# Fitting a helical minibinder to archaeal CheY

How does a binder cover a nonpolar patch that is ringed by charges of both signs? This site on the archaeal chemotaxis protein CheY poses that problem. Its helices and a neighbouring loop present leucines and a valine among acidic and basic side chains, and any charge that loses its water needs a partner instead.

Target sequence: MAKILVVDDSFEDLSAIKQALVKEKHVVTTATNGAQALDVVKATTFDLILLDIKMPTLSGYDLFRLLKEKLNGRTKIVFISIVPKGEVDGSGISGFIQKPFSQKSLADGVKKALGNK

Starting binder, 72 residues: MASDREVRRLARRLERRHRRMFRRLRRRRGERISDAELRRLFYRIVRFQLDPSPRDLQRIADYMLRAFRREQ

In silico complex, binder last:
């Protein structure tokens, strides 16, 4: 069981990711944009944050850099995005999950980020 | 309470540290992110990065918005 924040501006993606993670017995919080995510992270700690890269206003890269500066490495940060893995600047992230995802690919990516890195 | 000079210093430091983000905001979303939306965004960034007093928080965010608009 882990406390997970999912940040994504797509209601459909947030719902799908949340359902899949709750099925894996995680406690899930969602945010629809980077500004909301900053508020949430200020108030609560998480074991893992899943960030979509393509978001209006603050991209996942922007949010990652803001979060990384303050979180000092205790919280794992993973991108989950339609952007192809080969095109992602992944310096400093704990993992990557390609959209579209299956229940298995999401669960495996989360388990890997939480367990072995 | 921070002086006006310290407010400017803190705002500029945040802008320089996240320069790529500010460039992206000016280029792609300058097409009608309202001042109100930008002020709320900058408020949250300042709160997250610096956690200053509520009064200084507002002052730093306001300075960041003014500086952002001067460069557009």
């Amino acid at each position: 069981m882990a406390k997970i924040l999912v940040v994504d501006d797509s209601f459909e993606d947030l719902s799908a990711i949340k359902q899949a993670l709750v099925k894996e017995k995680h406690v899930v919080t969602t945010a629809t944009n980077g500004a909301q995510a900053l508020d949430v992270v200020k108030a609560t700690t998480f074991d893992l944050i899943l960030l979509d890269i393509k978001m209006p206003t603050l991209s996942g890269y922007d949010l990652f850099r803001l979060l990384k500066e303050k979180l000092n490495g205790r919280t794992k940060i993973v991108f989950i995005s339609i952007v192809p893995k080969g095109e992602v600047d992944g310096s400093g992230i704990s993992g990557f999950i390609q959209k579209p995802f299956s229940q298995k690919s999401l669960a495996d990516g989360v388990k890997k980020a939480l367990g072995n890195k | 309470m921070a002086s006006d000079r310290e407010v400017r210093r803190l705002a500029r430091r945040l802008e320089r540290r996240h320069r790529r983000m500010f460039r992206r905001l000016r280029r792609r979303r300058g097409e009608r992110i309202s001042d109100a939306e930008l002020r709320r965004l900058f408020y949250r960034i300042v709160r997250f990065q610096l956690d200053p007093s509520p009064r200084d928080l507002q002052r730093i965010a306001d300075y960041m918005l003014r500086a952002f608009r001067r460069e557009q």

All structures and binding outcomes here are computational estimates, and none has been measured. Each step makes several changes to the reference, the best design so far, which is replaced only by a variant predicted to bind better.

## The binder's loops and the end of helix 3

Step 1 changes L to K at position 10, R to Q at 28 and I to L at 33. The binder's L10 and R28 have no steady target contact, and I33 grazes the target's T57. Per the model, these changes probably boost affinity, and all are carried forward. Q28 now hydrogen bonds to the backbone of target T57, a plausible contribution, though three changes share the credit.

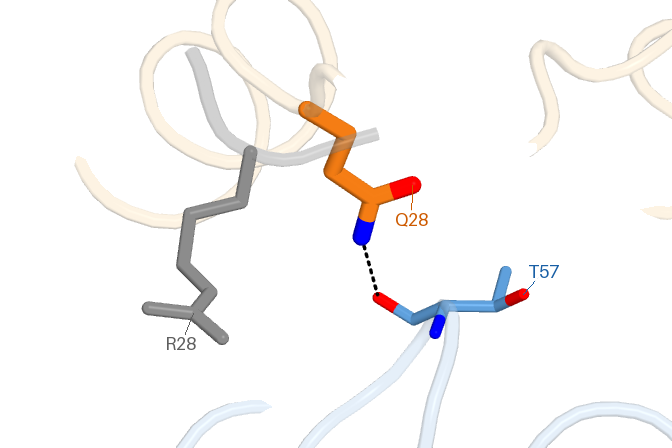
R to Q at position 28 near target T57, with the old side chain gray, the new one orange and target residues blue, as in all close-ups. The close-ups each come from a single predicted structure, whose polar contacts are dashed; a bond that most other predictions lack is treated as absent in the text.

Step 2 changes Q to L at position 49 and R to A at 70. The binder's Q49 rests on target L66 and hydrogen bonds to its backbone, while its own backbone bonds to target K70. Binder R70 has no steady contact. In simulations of the complex, the variant binds far less favorably than the reference. No reliable pose emerges, so the contacts offer no explanation.

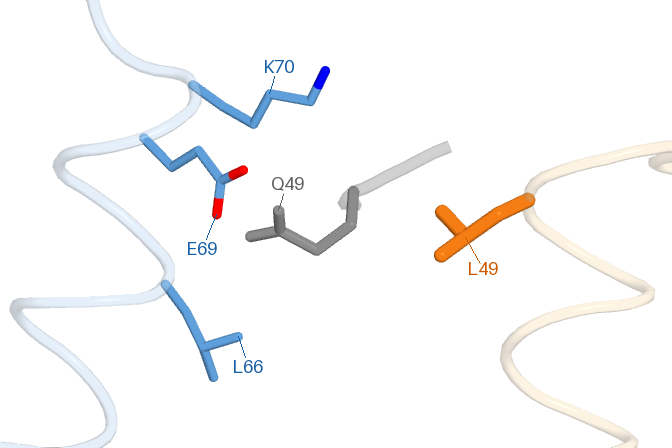
Q to L at position 49, laid onto the earlier design's pose, with target L66, E69 and K70.

Step 3 pairs Q to L at position 49, again removing the glutamine against target L66, with L to F at 50, which has no steady contact. In terms of predicted binding, this is an improvement, and both changes join the reference. Binder L49 and H18 now pack against target E69, and L33 against target T57, while F48 leaves target L66. F50 makes no steady contact. The glutamine's hydrogen bonds appear dispensable, and the effect of L49 seems to depend on its companions.

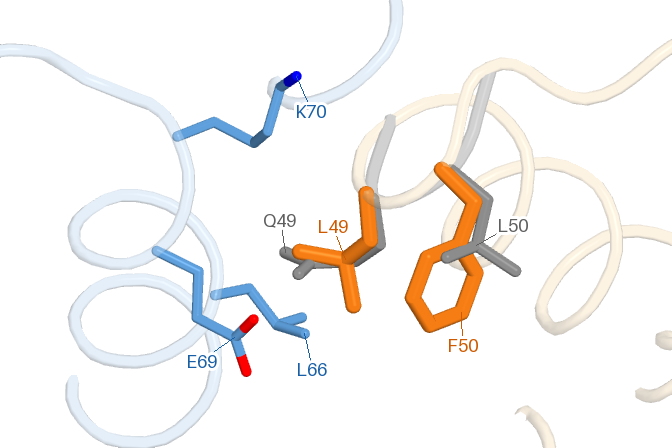
Q to L at position 49 and L to F at 50, with target L66, E69 and K70.

## The charged rim and the nonpolar center

Step 4 changes H to M at position 18, Q to I at 28, R to Y at 44 and D to W at 51. Binder H18 lies against target R65, L66 and E69, hydrogen bonding to E69, and Q28 bonds to the target's T57 backbone. R44 and D51 form salt bridges with target D39 and K42. Scoring suggests much poorer binding. The variant has no dependable pose, perhaps because so many polar partners vanish together.

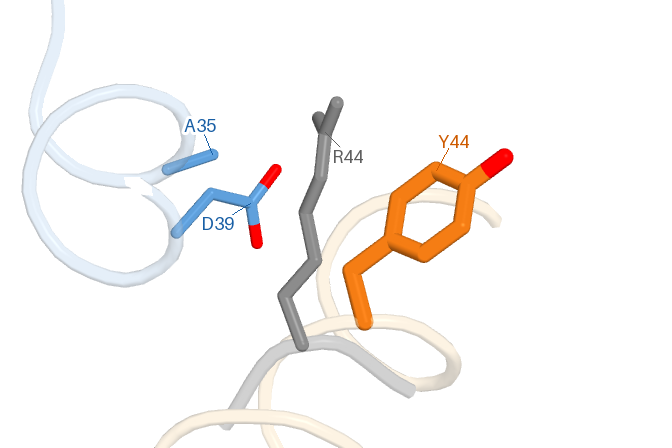
R to Y at position 44, laid onto the earlier design's pose, with target A35 and D39.

Step 5 changes H to M at position 18, R to K at 24 and L to F at 41. Binder H18 bonds to target E69, and L41 rests on target L58. R24 pairs with target D62 and hydrogen bonds to the backbone of target M55 and T57. Per the model, affinity probably falls sharply. The binder cannot be placed with confidence. Lysine keeps the charge but lacks arginine's broad array of hydrogen bond donors, which may matter here.

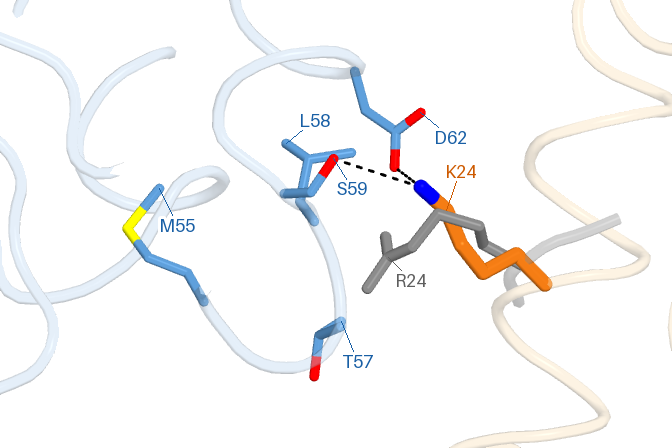
R to K at position 24, with target M55, T57, L58, S59 and D62.

Step 6 changes R to E at position 20, R to D at 44, F to Y at 48 and D to E at 51. Binder R20 sits near the like-charged target R65, while R44 and D51 pair with target D39 and K42. F48 nestles among target L38, V41, L67 and K70. In simulations, this variant binds far less favorably. Y48 bonds to the target's L67 backbone, E51 switches to target K70, and D44 retains only target A35. Putting an acid where target D39 had a positive partner is a likely cost.

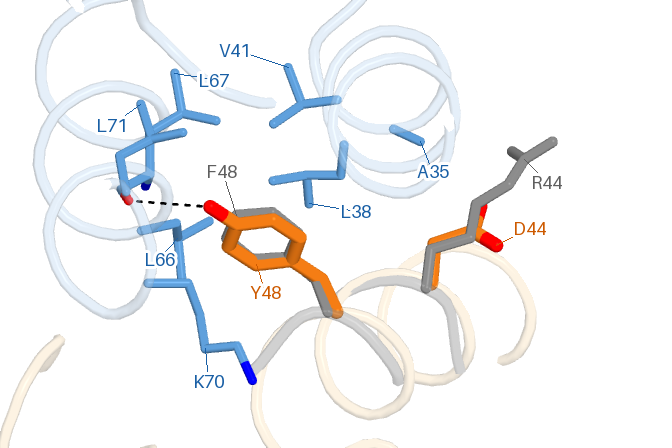
F to Y at position 48 and R to D at 44, with target residues including A35, L38, V41, L67 and K70.

Step 7 changes R to K at position 17, H to Q at 18 and L to I at 49. All three old residues touch target E69, R17 through a salt bridge. In terms of predicted binding, this is a large setback. K17 only brushes target E69, although Q18 keeps the hydrogen bond and I49 the packing. Binder Q28 loses its bond to target T57. These modest shifts do not explain so large a drop.

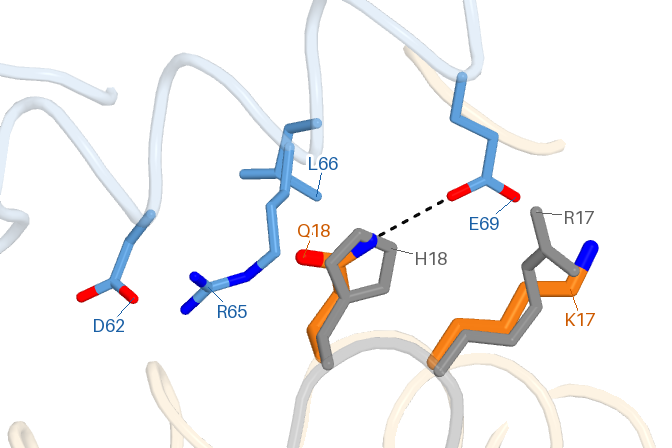
H to Q at position 18 and R to K at 17, with target D62, R65, L66 and E69.

Step 8 changes R to L at position 17, L to H at 41, R to K at 44 and F to W at 48. The arginines pair with target E69 and D39, L41 covers target L58, and F48 sits by target L38 and L67. Scoring suggests far poorer binding. No convincing pose is found. Tryptophan may be too bulky for that hollow, or histidine too polar for target L58.

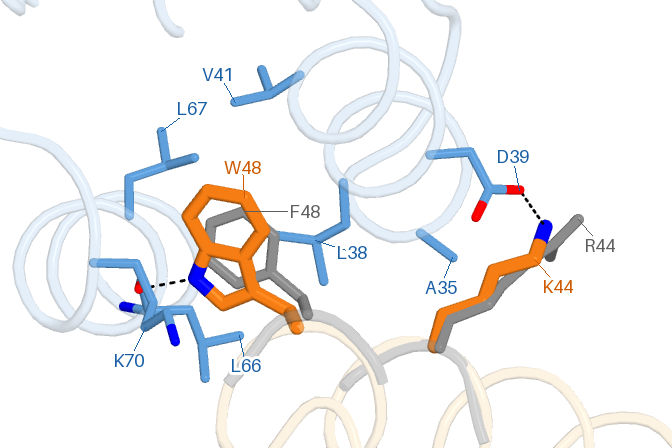
F to W at position 48 and R to K at 44, with target residues including L38, D39, V41, L67 and K70.

Step 9 changes M to D at position 21, L to M at 41 and R to D at 47. Binder M21 spans target L58, D62 and L66, L41 touches target L58, and R47 pairs with target D39. Per the model, affinity probably drops steeply. The pose becomes uncertain. In the old arrangement each new aspartate would face a target acid, and D21 would also bring charge against leucines.

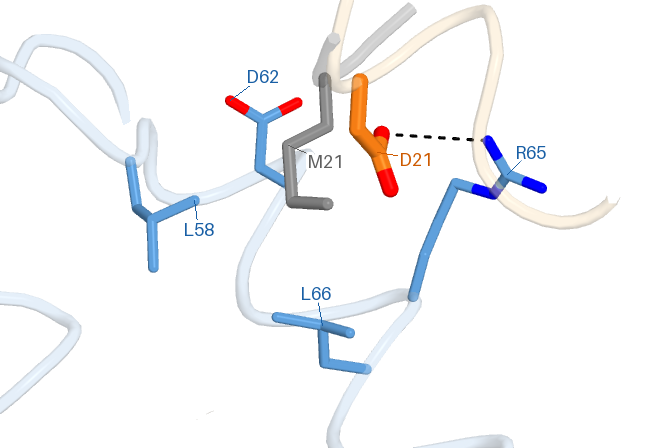
M to D at position 21, with target L58, D62, R65 and L66.

Step 10 changes R to T at position 24, L to G at 33, L to V at 41 and F to V at 48. The old residues engage target D62, T57, L58 and the hollow by L38, respectively. In simulations, the variant binds much less favorably. It settles into no trustworthy pose. Every replacement is smaller, so the side chains may no longer reach their partners.

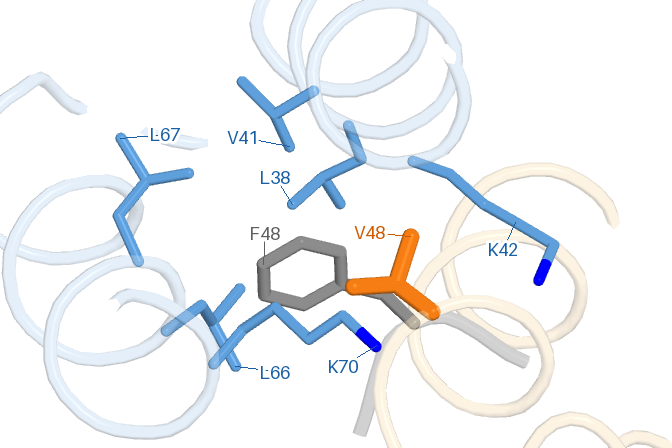
F to V at position 48, with target L38, V41, K42, L66, L67 and K70.

## The edges of the interface

Step 11 changes R to T at position 17, R to D at 20 and R to S at 47. These arginines lie by target E69, R65 and D39, forming salt bridges with the acids. In terms of predicted binding, this is neither a gain nor a loss, so the reference stands. T17 grazes target E69, D20 has no steady contact, and S47 hydrogen bonds to target K42, which binder F48 now also touches. The lost bridges may be expendable, or offset by relieving repulsion with target R65.

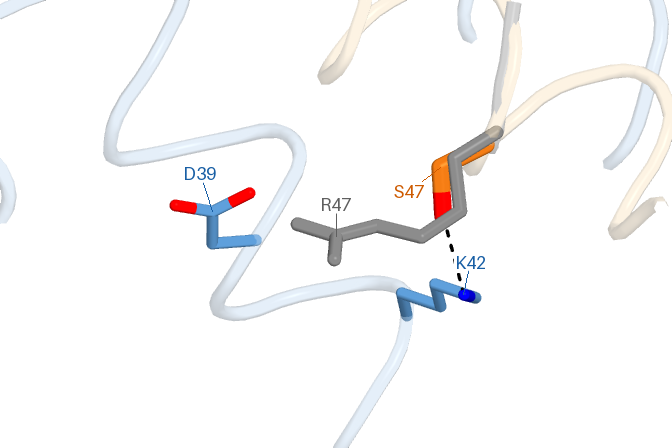
R to S at position 47, with target D39 and K42.

Step 12 changes E to M at position 15, V to A at 46, L to T at 57 and R to A at 70. None of these binder residues steadily touches the target. Scoring suggests better binding, and all four changes are kept. The new residues make no steady contact either, and binder Q28 and L33 loosen from target T57. The contacts do not explain the gain, which might arise within the binder's fold. A70, also present in step 2, is evidently tolerated here.

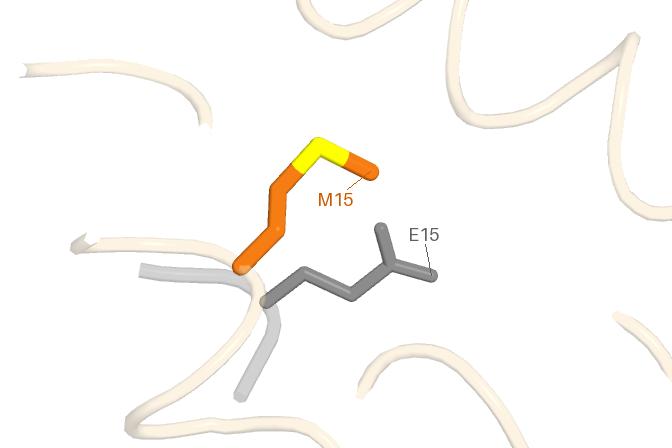
E to M at position 15, with no target residue close enough to be drawn.

Step 13 changes R to L at position 20 and Q to R at 28. Binder R20 is near target R65, and Q28 now only skims target P56 and T57. Per the model, affinity is probably unaltered, and the reference stays. L20 has no steady contact, while R28 hydrogen bonds to target T57. An added bond at the edge need not help, perhaps because water serves as well.

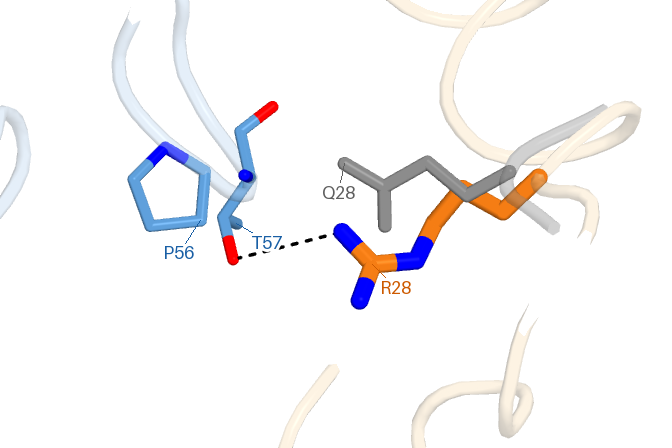
Q to R at position 28, with target P56 and T57.

## Around the target's L58, L66 and L67

Step 14 changes H to F at position 18, L to F at 25 and L to W at 49. Binder H18 and L49 contact target E69, and L25 rests on target T57. In simulations, the variant binds far less favorably. W49 reaches target L66, E69 and K70, and F25 stays on target T57, but F18 cannot hydrogen bond to target E69 and binder M21 leaves target L66. The added bulk may displace more useful contacts.

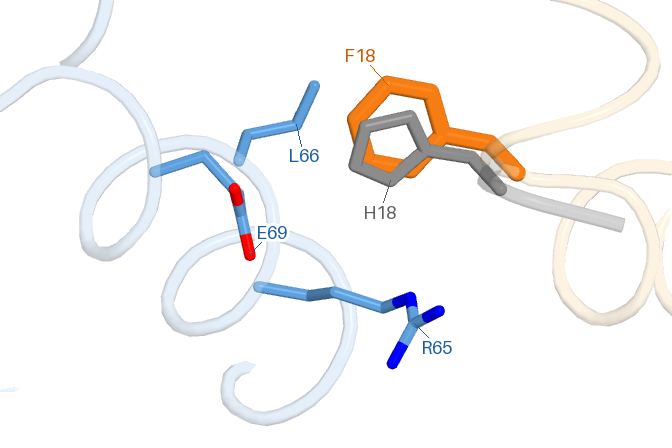
H to F at position 18, with target R65, L66 and E69.

Step 15 changes R to V at position 20 and M to V at 21. Binder R20 neighbors target R65, and M21 covers target L58, D62 and L66. In terms of predicted binding, this is a step backward. Both valines touch target R65, and V21 keeps target D62 but misses both leucines. Since position 20 has tolerated other replacements, losing methionine's reach is the likelier cause.

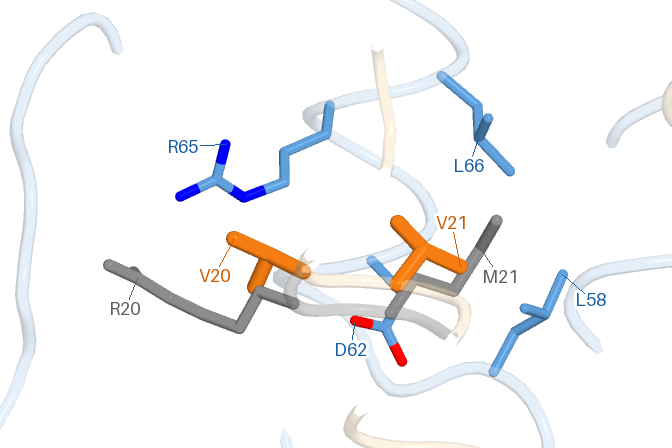
M to V at position 21 and R to V at 20, with target L58, D62, R65 and L66.

Step 16 changes R to K at positions 17 and 24, L to M at 41 and L to E at 49. The arginines pair with target E69 and D62, and the leucines lie on target L58 and E69. Scoring suggests much poorer binding. There is no reliable pose. E49 would confront the acidic target E69, and K24 may again be a poor substitute for arginine.

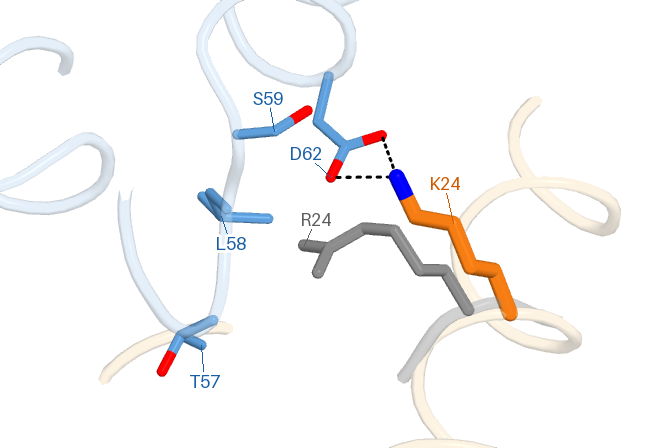
R to K at position 24, with target T57, L58, S59 and D62.

Step 17 changes R to F at position 17, R to K at 20 and L to Y at 41. The old residues sit by target E69, R65 and L58, respectively. Per the model, affinity probably falls substantially. Y41 spreads across target A35, T57 and L58, and K20 remains near target R65. F17 forms no salt bridge, though its backbone bonds to target R65, and binder H18 stops packing on target E69. The larger rings may shift the helices unfavorably.

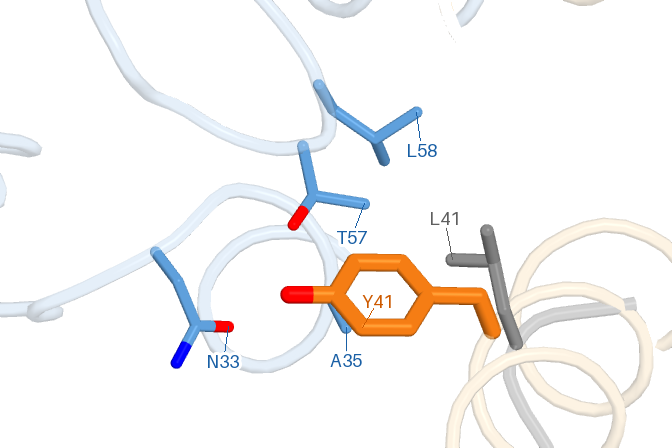
L to Y at position 41, with target N33, A35, T57 and L58.

Step 18 changes Q to A at position 28 and F to Y at 48. Binder Q28 skims the target's loop, and F48 sits among target L38, V41, L67 and K70. In simulations, the variant binds about as favorably as the reference, which is retained. A28 has no steady contact. Y48 preserves the packing and bonds to the target's L67 backbone, suggesting that tyrosine was not the main problem in step 6.

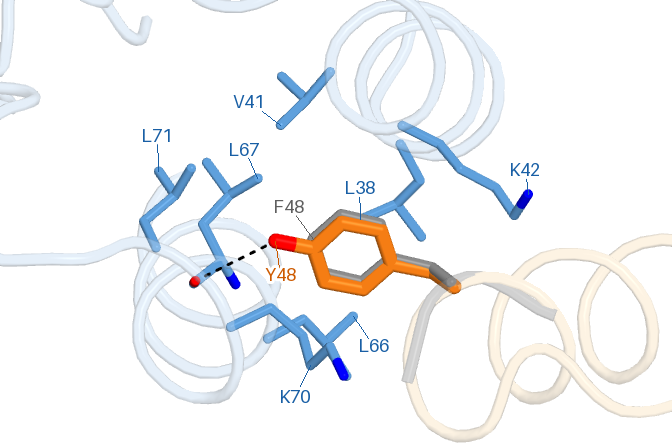
F to Y at position 48, with target residues including L38, V41, L67 and K70.

## The whole interface

The best design comes from step 12 and includes the changes from steps 1 and 3. It has a confidently modelled interface and is predicted to bind far better than the start.

Final binder: MASDREVRRKARRLMRRHRRMFRRLRRQRGERLSDAELRRLFYRIARFLFDPSPRDTQRIADYMLRAFRAEQ

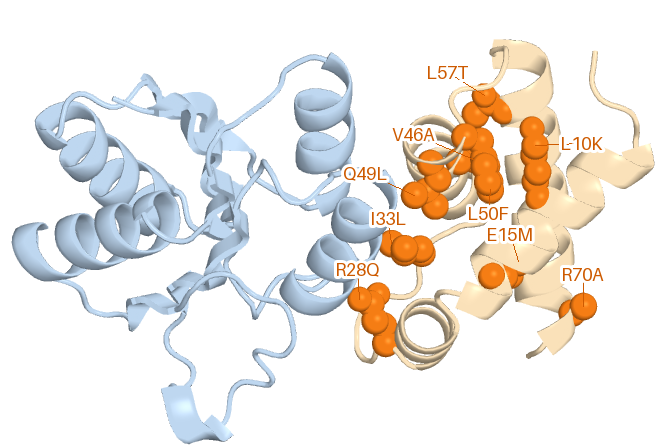
The final complex, with the target pale blue, the binder pale orange and side chains that differ from the start as orange spheres.

No change is tested alone, so the lessons are inferences. At the center, the predictions favor a long nonpolar side chain at binder position 21 over target L58 and L66, leucine at 41 against target L58, and phenylalanine or tyrosine at 48 by target L38, V41 and L67. Binder I45, never varied, also covers target L66.

Around the rim, they favor binder R24 for target D62 and the T57 backbone, R44 for target D39, D51 for target K42, and H18 and L49 against target E69. Binder positions 20 and 28 are more forgiving, as are 17 and 47 in one combination. The predictions argue against acids facing the target's acids, shorter side chains at the center, and larger aromatic rings at binder positions 18, 41 and 49.